Designing a minibinder against a PemK/MazF family toxin

The target was a bacterial toxin of the PemK/MazF family, from a type II toxin-antitoxin system. Its site was a surface of strands and neighbouring loops, addressed here by a 94-residue helical minibinder. All structures and binding effects below were computed, and none was measured.

Target sequence: MRPMTSLKRGDVVLVNFIFSEKAGAKQRPALIVSTAAYHQRRQEAMVVAITSNVAQQLAGDHILTAWQEAGLVYPSRVTAILRTVRRGMITRRLGSLKRGDLQTVEQNLRSVLGL

Starting binder: MITVEEAEKRLAEAKKILESQKAYIESLKDPEVRIEYLYSMFKYNYNLYKYYVKELKKAGGKEAKKIKKKLEKIHARLLYISEVFNKLAKKLNQ

This is the structural model for those sequences.
Amino acid sequence: MRPMTSLKRGDVVLVNFIFSEKAGAKQRPALIVSTAAYHQRRQEAMVVAITSNVAQQLAGDHILTAWQEAGLVYPSRVTAILRTVRRGMITRRLGSLKRGDLQTVEQNLRSVLGL
Amino acid sequence: MITVEEAEKRLAEAKKILESQKAYIESLKDPEVRIEYLYSMFKYNYNLYKYYVKELKKAGGKEAKKIKKKLEKIHARLLYISEVFNKLAKKLNQ
């Protein structure tokens, strides 16, 4: 498994989002969208959420074609729900997106962000 | 809509599944990350189901109907996660 300090854009990770007093800690898959250079200078990473709800098609989202090869356990959709997280919240790396899926996500994020 | 008795039966069945999943993972020296993730997802939803079963016993009227709808959604998740867990566990044993 790659060390957490060497994470790169395109890596698929589990993030330990805090919380339910009802049910405890919840891990969710997410895609790293910040660069390795950013990670080397900061304690944060920027991620977008990944969901198994592939029935929806929302603006900025991409239904993954190679979700198994990326290490996911369900057919999955990469959202445009962008968050900055501390790297300590990232618990495991599942894999990486294939180039085609990553390129589509990058194009969609550029569009959503107006860049 | 489910009754309290049906919800309690489903909770007991889910507890047995959770214990079986835990025993399987504990039997492995170096558990594969995806099987551990599926266990953590099942455990989370089991605890959520348990919470809402307790809340259902206190509730009446419209509140009880809302809780029953949540219980059905969580139960469906438990079944689906269990299915994926079992398929992956079988694959890993080959």

Binder helix 2 made most of the contacts. Its early turns met target L14, R92, L94 and the G71/V73/Y74 loop, and its later turns lay along target K22 to K26. Helix 3 also reached target Y74. Each mutant was made from and compared with the reference, meaning the best design up to that point. All substitutions were in the binder.

1. V84L lengthened a helix 3 side chain that rested against target Y74. Predicted affinity was much lower. The complex could no longer be modelled reliably, perhaps because leucine fitted poorly beside the tyrosine ring.

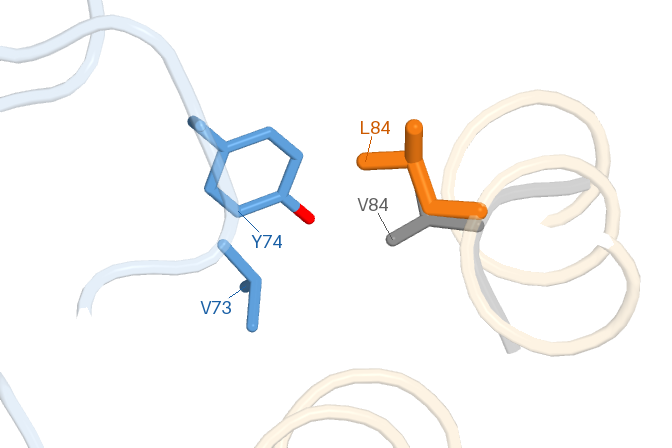
V84L beside target V73 and Y74, with the old side chain gray, the new one orange and target residues blue. Here and below, any dashes link polar atoms that lie close in one sampled model; the text goes by what most predictions agree on, which may be fewer bonds.

2. V33W/M41I/Y44V/Y51E spanned helix 2, where V33 had touched target R92 and L94, M41 target Y74, Y44 target A23, G24 and K26, and Y51 target K22. The set was expected to hurt badly. No dependable binding mode emerged, and the blame could not be assigned to one substitution.

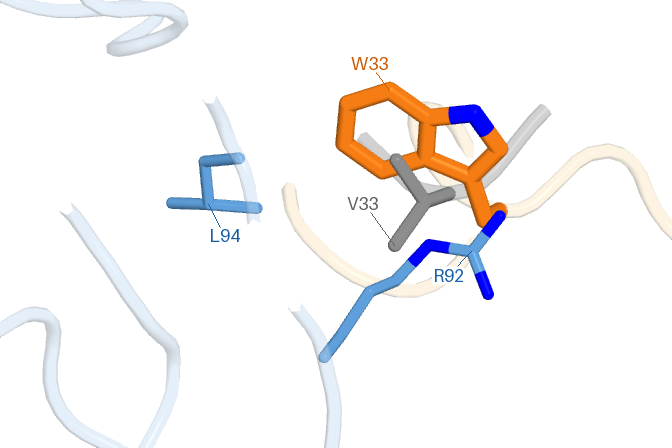
V33W with target R92 and L94.

3. N47F put an aromatic ring in place of a small helix 2 amide that contacted target A23. This mutant had far lower predicted affinity and no trustworthy placement. The ring may have been too bulky for that spot.

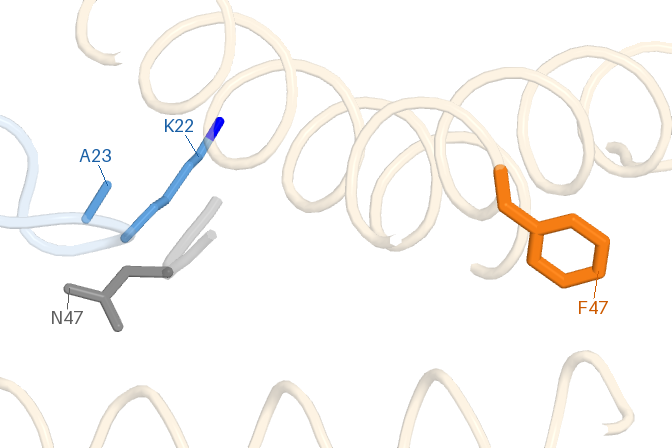
N47F, laid onto the reference pose, near target K22 and A23.

4. D30E lengthened an acidic residue in the loop before helix 2, which had no lasting contact with the target. Predicted affinity was higher, and this mutant became the reference. Glutamate made no steady contact either, so the contacts did not explain the gain.

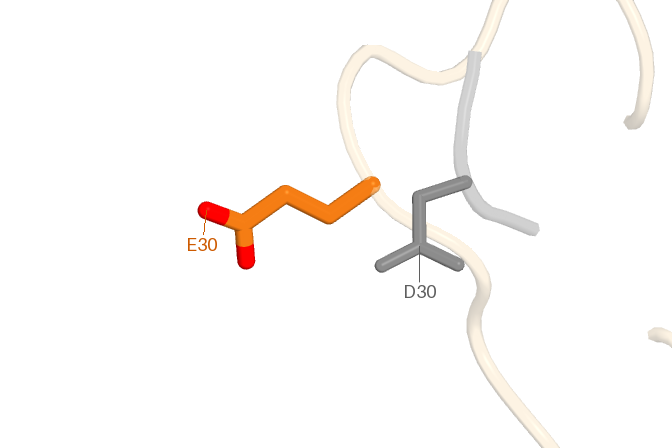
D30E, with no target residue close enough to draw.

5. R34V/Y44L/N47Q/Y80W changed both contacting helices. R34 had lain against target G71 and V73, Y44 against target S20 and A23 to K26, N47 against target A23, and Y80 against target Y74. Predicted affinity came out much lower, with no reliable complex. Shrinking R34 and Y44 may have removed useful packing, though neither substitution was isolated.

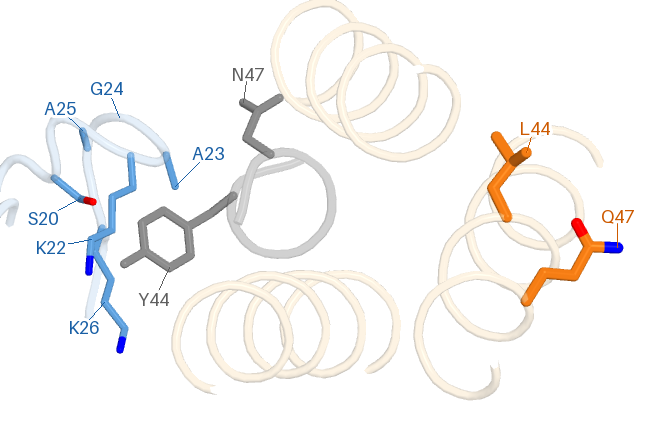
Y44L/N47Q, laid onto the reference pose, with target S20 and K22 to K26.

6. E32D shortened another acidic loop residue that lacked a steady target partner. Predicted affinity was essentially unchanged, and the reference stayed. Aspartate kept the charge and likewise held no contact, which probably explained the tolerance.

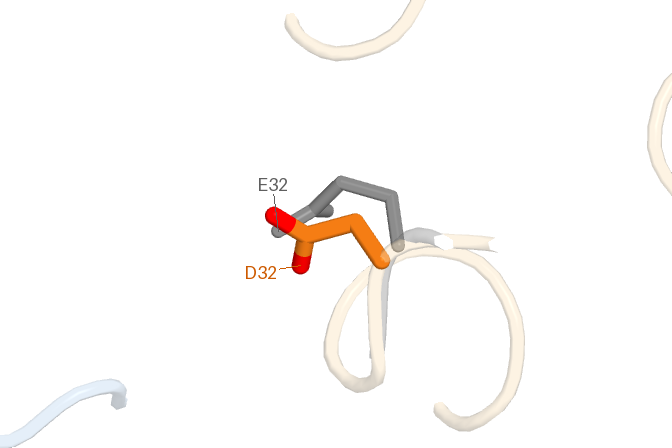
E32D, with no target residue within drawing range.

7. Y44E/L48K/I81R/V84W replaced residues at both the strand and loop patches. Y44 had covered target S20 and A23 to K26, L48 had met target K22 and A23, and target Y74 had been grazed by I81 and contacted by V84. The combination was expected to hurt. In a shifted pose, E44 formed salt bridges with target K26 and R28, R81 hydrogen-bonded to target Y74, and W84 reached target W67, Y74 and P75. However, K48 sat near the like-charged target K26, and binder R34, M41 and N47 lost contacts, costs that apparently outweighed the gains.

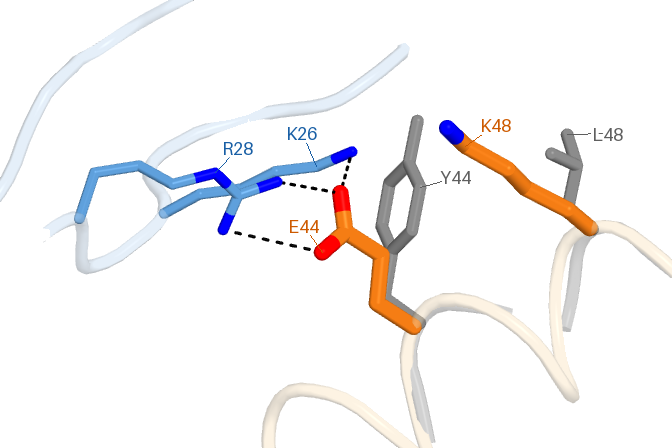
Y44E/L48K with target K26 and R28, the old binder laid onto the new pose.

8. V33D introduced a charge early in helix 2, where valine had nestled against target R92 and L94. Predicted affinity was far lower, and the binder's position became uncertain. Despite the nearby arginine, this spot seemed to need nonpolar packing.

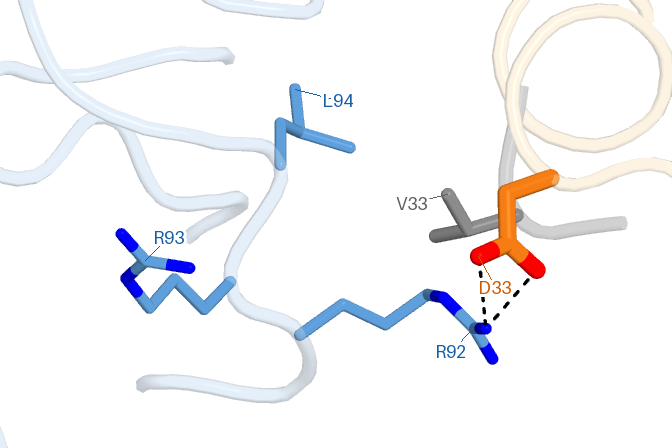
V33D beside target R92, R93 and L94.

9. R34K/Y44E/Y51W/Y52D altered R34, next to target G71 and V73, and Y44, along target S20 and A23 to K26. It also replaced Y51 and Y52, which held target K22 by packing and a hydrogen bond, respectively. The result was lower predicted affinity. The binder docked differently: E44 hydrogen-bonded to target T51, K34 only brushed target V73 and R92, and W51 and D52 had no lasting partners. Losing the hold on target K22 may have contributed.

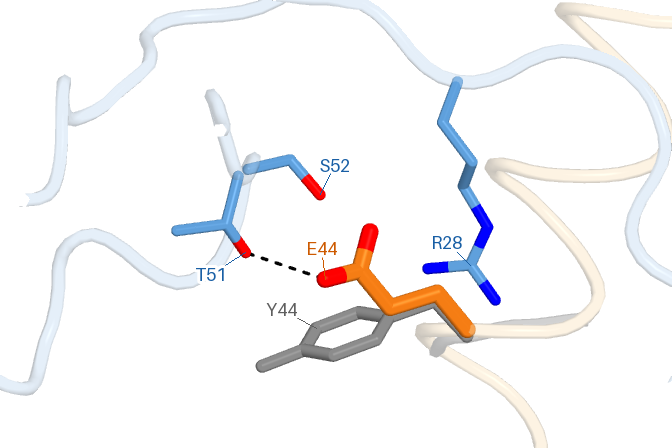
Y44E with target R28, T51 and S52, the old binder laid onto the new pose.

10. V84I added a carbon to the valine touching target Y74 while keeping its beta branch. The substitution was expected to hurt. Isoleucine still met that tyrosine, so the contacts gave no clear cause. Alongside the larger loss with leucine, it suggested a snug fit in this pose.

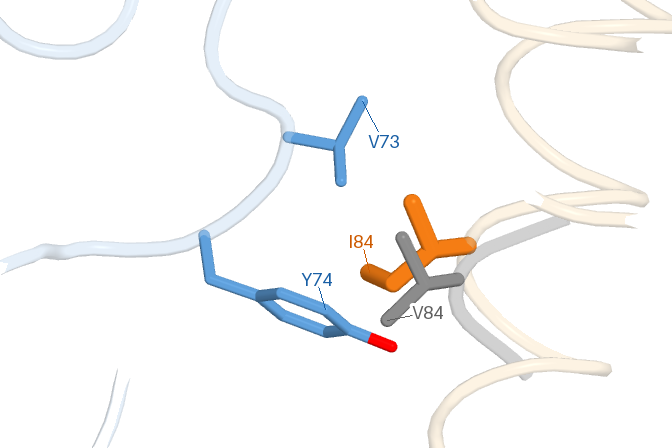
V84I next to target V73 and Y74.

11. Y37I removed the helix 2 ring that lay against target L14 and V73. Much lower predicted affinity followed, without a credible docking arrangement. Isoleucine, though hydrophobic, probably lacked the reach and flat face to span those residues.

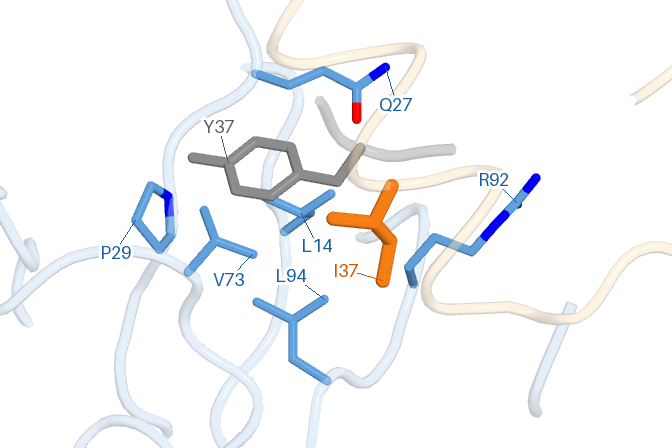
Y37I among target L14, Q27, P29, V73, R92 and L94.

12. R34I exchanged the arginine lying along target G71 and V73 for a short, branched hydrophobe. It was expected to hurt severely. No well-defined complex remained, hinting that arginine's length, flexibility or polar tip suited this loop.

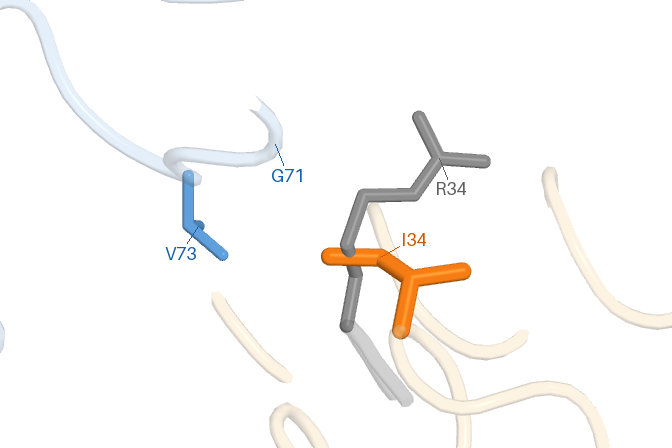
R34I near target G71 and V73.

13. L38W enlarged a helix 2 leucine in contact with target V73. Predicted affinity was much lower, and the binder could not be placed with confidence. The indole plausibly crowded the target loop.

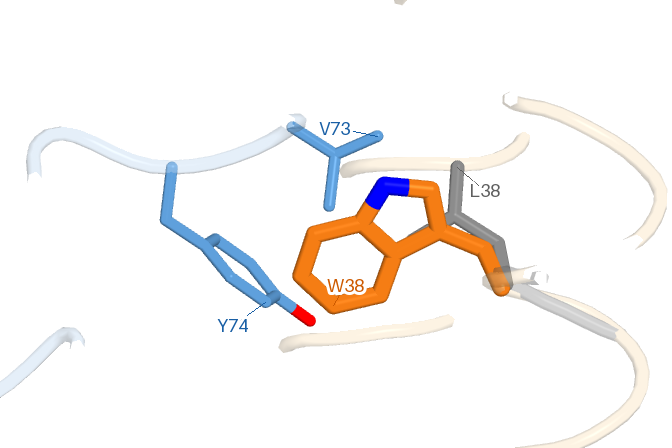
L38W, laid onto the reference pose, with target V73 and Y74.

14. M41Y swapped the flexible methionine against target Y74 for an aromatic residue. Far lower predicted affinity resulted. The modelled binding mode was unreliable, possibly because a rigid ring could not fit beside the target's own.

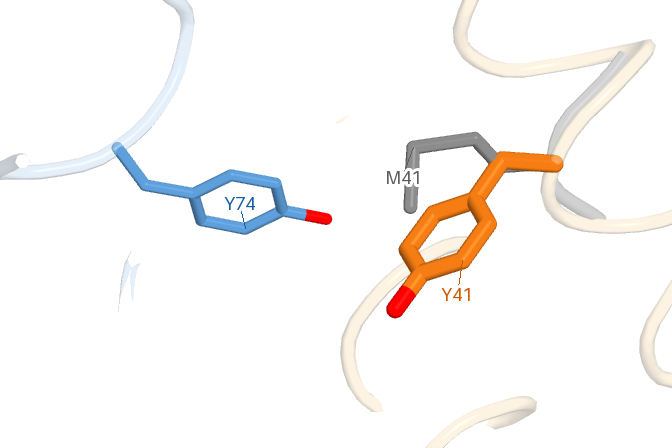
M41Y beside target Y74.

15. K9V/E32D/M41D/E63K combined a substitution at M41, which touched target Y74, with others in helix 1, the loop and helix 3 at positions without steady contacts. Predicted affinity was much higher, making this the new reference. D41 hydrogen-bonded to target Y74, and binder L38 and R77 gained packing against that residue. A short acceptor may have satisfied the tyrosine's hydroxyl while letting neighbours close in. Still, M41D was not tested alone, so the credit belonged to the set, although E32D alone had been neutral.

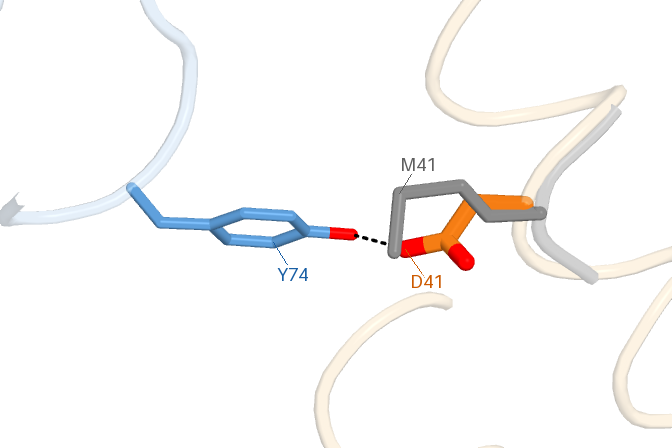
M41D beside target Y74.

16. R34W placed an indole where arginine had contacted target G71 and V73. This was expected to hurt greatly. W34 hydrogen-bonded to the target G71 backbone and touched target G71, L72, V73 and L94. Elsewhere, D41 gained a salt bridge to target K26, Y37 traded target V73 for P29, and Y52 lost its hydrogen bond to target K22. Accommodating the ring may have disturbed more valuable interactions than it added.

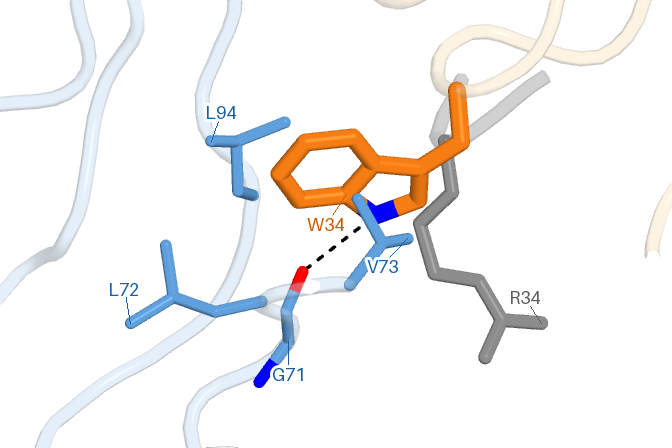
R34W with target G71, L72, V73 and L94.

17. R34E/Y37R/Y52F/V84E reversed the charge beside target G71 and V73, replaced the ring on target L14, Q27 and V73, removed the hydroxyl near target K22, and put an acid by target Y74. Predicted affinity was far lower, with no convincing complex. Unsuitable charges against largely nonpolar surfaces were a plausible cause, but the effects could not be separated.

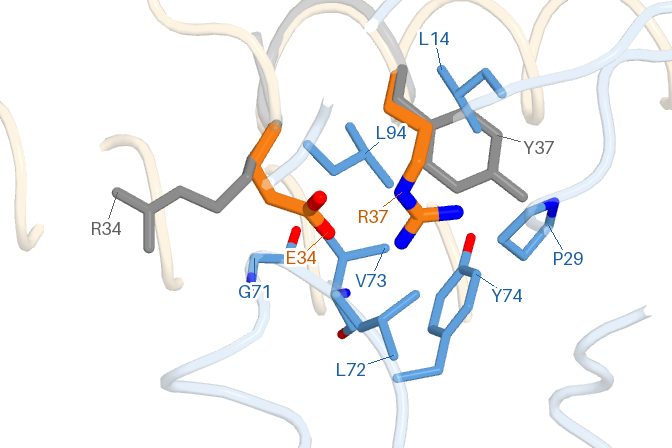
R34E/Y37R, laid onto the reference pose, with target L14, P29, G71 to Y74 and L94.

18. E36Q/Y37V/Y44M/L48I neutralized the salt-bridge partner of target R92. It also changed Y37, against target L14, Q27 and V73, Y44, against target A23 and K26, and L48, against target K22 and A23. Together these were expected to hurt a great deal. Q36 merely skimmed target R92, V37 kept only target L14, M44 kept only target K26, and I48 had no steady partner. Binder N47, Y51 and Y52 also lost their contacts, suggesting that the far end of helix 2 had loosened.

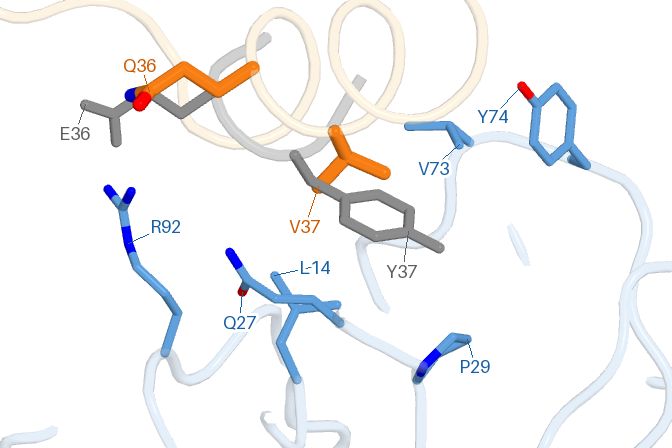
E36Q/Y37V with target L14, Q27, P29, V73, Y74 and R92.

The best design overall was mutant 15, which carried K9V/D30E/E32D/M41D/E63K relative to the start. Its predicted affinity was much higher than the starting binder's, and its interface was modelled with confidence.

Final binder: MITVEEAEVRLAEAKKILESQKAYIESLKEPDVRIEYLYSDFKYNYNLYKYYVKELKKAGGKKAKKIKKKLEKIHARLLYISEVFNKLAKKLNQ

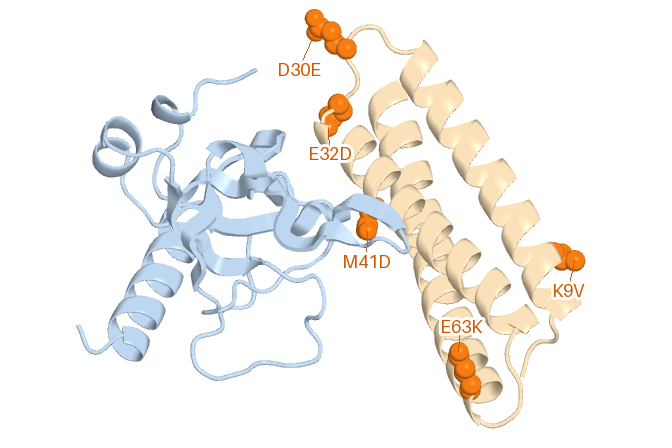
The whole final complex, with the target pale blue, the binder pale orange and side chains that differ from the start as orange spheres.

Overall, the predictions favored a binder that surrounded target V73 and Y74 without crowding them. That meant leucine at 38, valine at 84, packing from R77 and Y80, and, within the best combination, a short hydrogen-bonding aspartate at 41. Single substitutions also supported nonpolar V33 against target R92 and L94, long and flexible R34 along target G71 and V73, and aromatic Y37 over target L14 and V73.

The favored interface also kept the E36 salt bridge to target R92, with binder Y44, N47, L48, Y51 and Y52 along target K22 to K26, though of these only N47 was tested alone. The substitutions to avoid were large rings at 34, 38, 41 or 47, an acid at 33, shorter branched residues at 34 or 37, and extra bulk at 84. New salt bridges or hydrogen bonds did not raise predicted affinity when established contacts were lost along the way.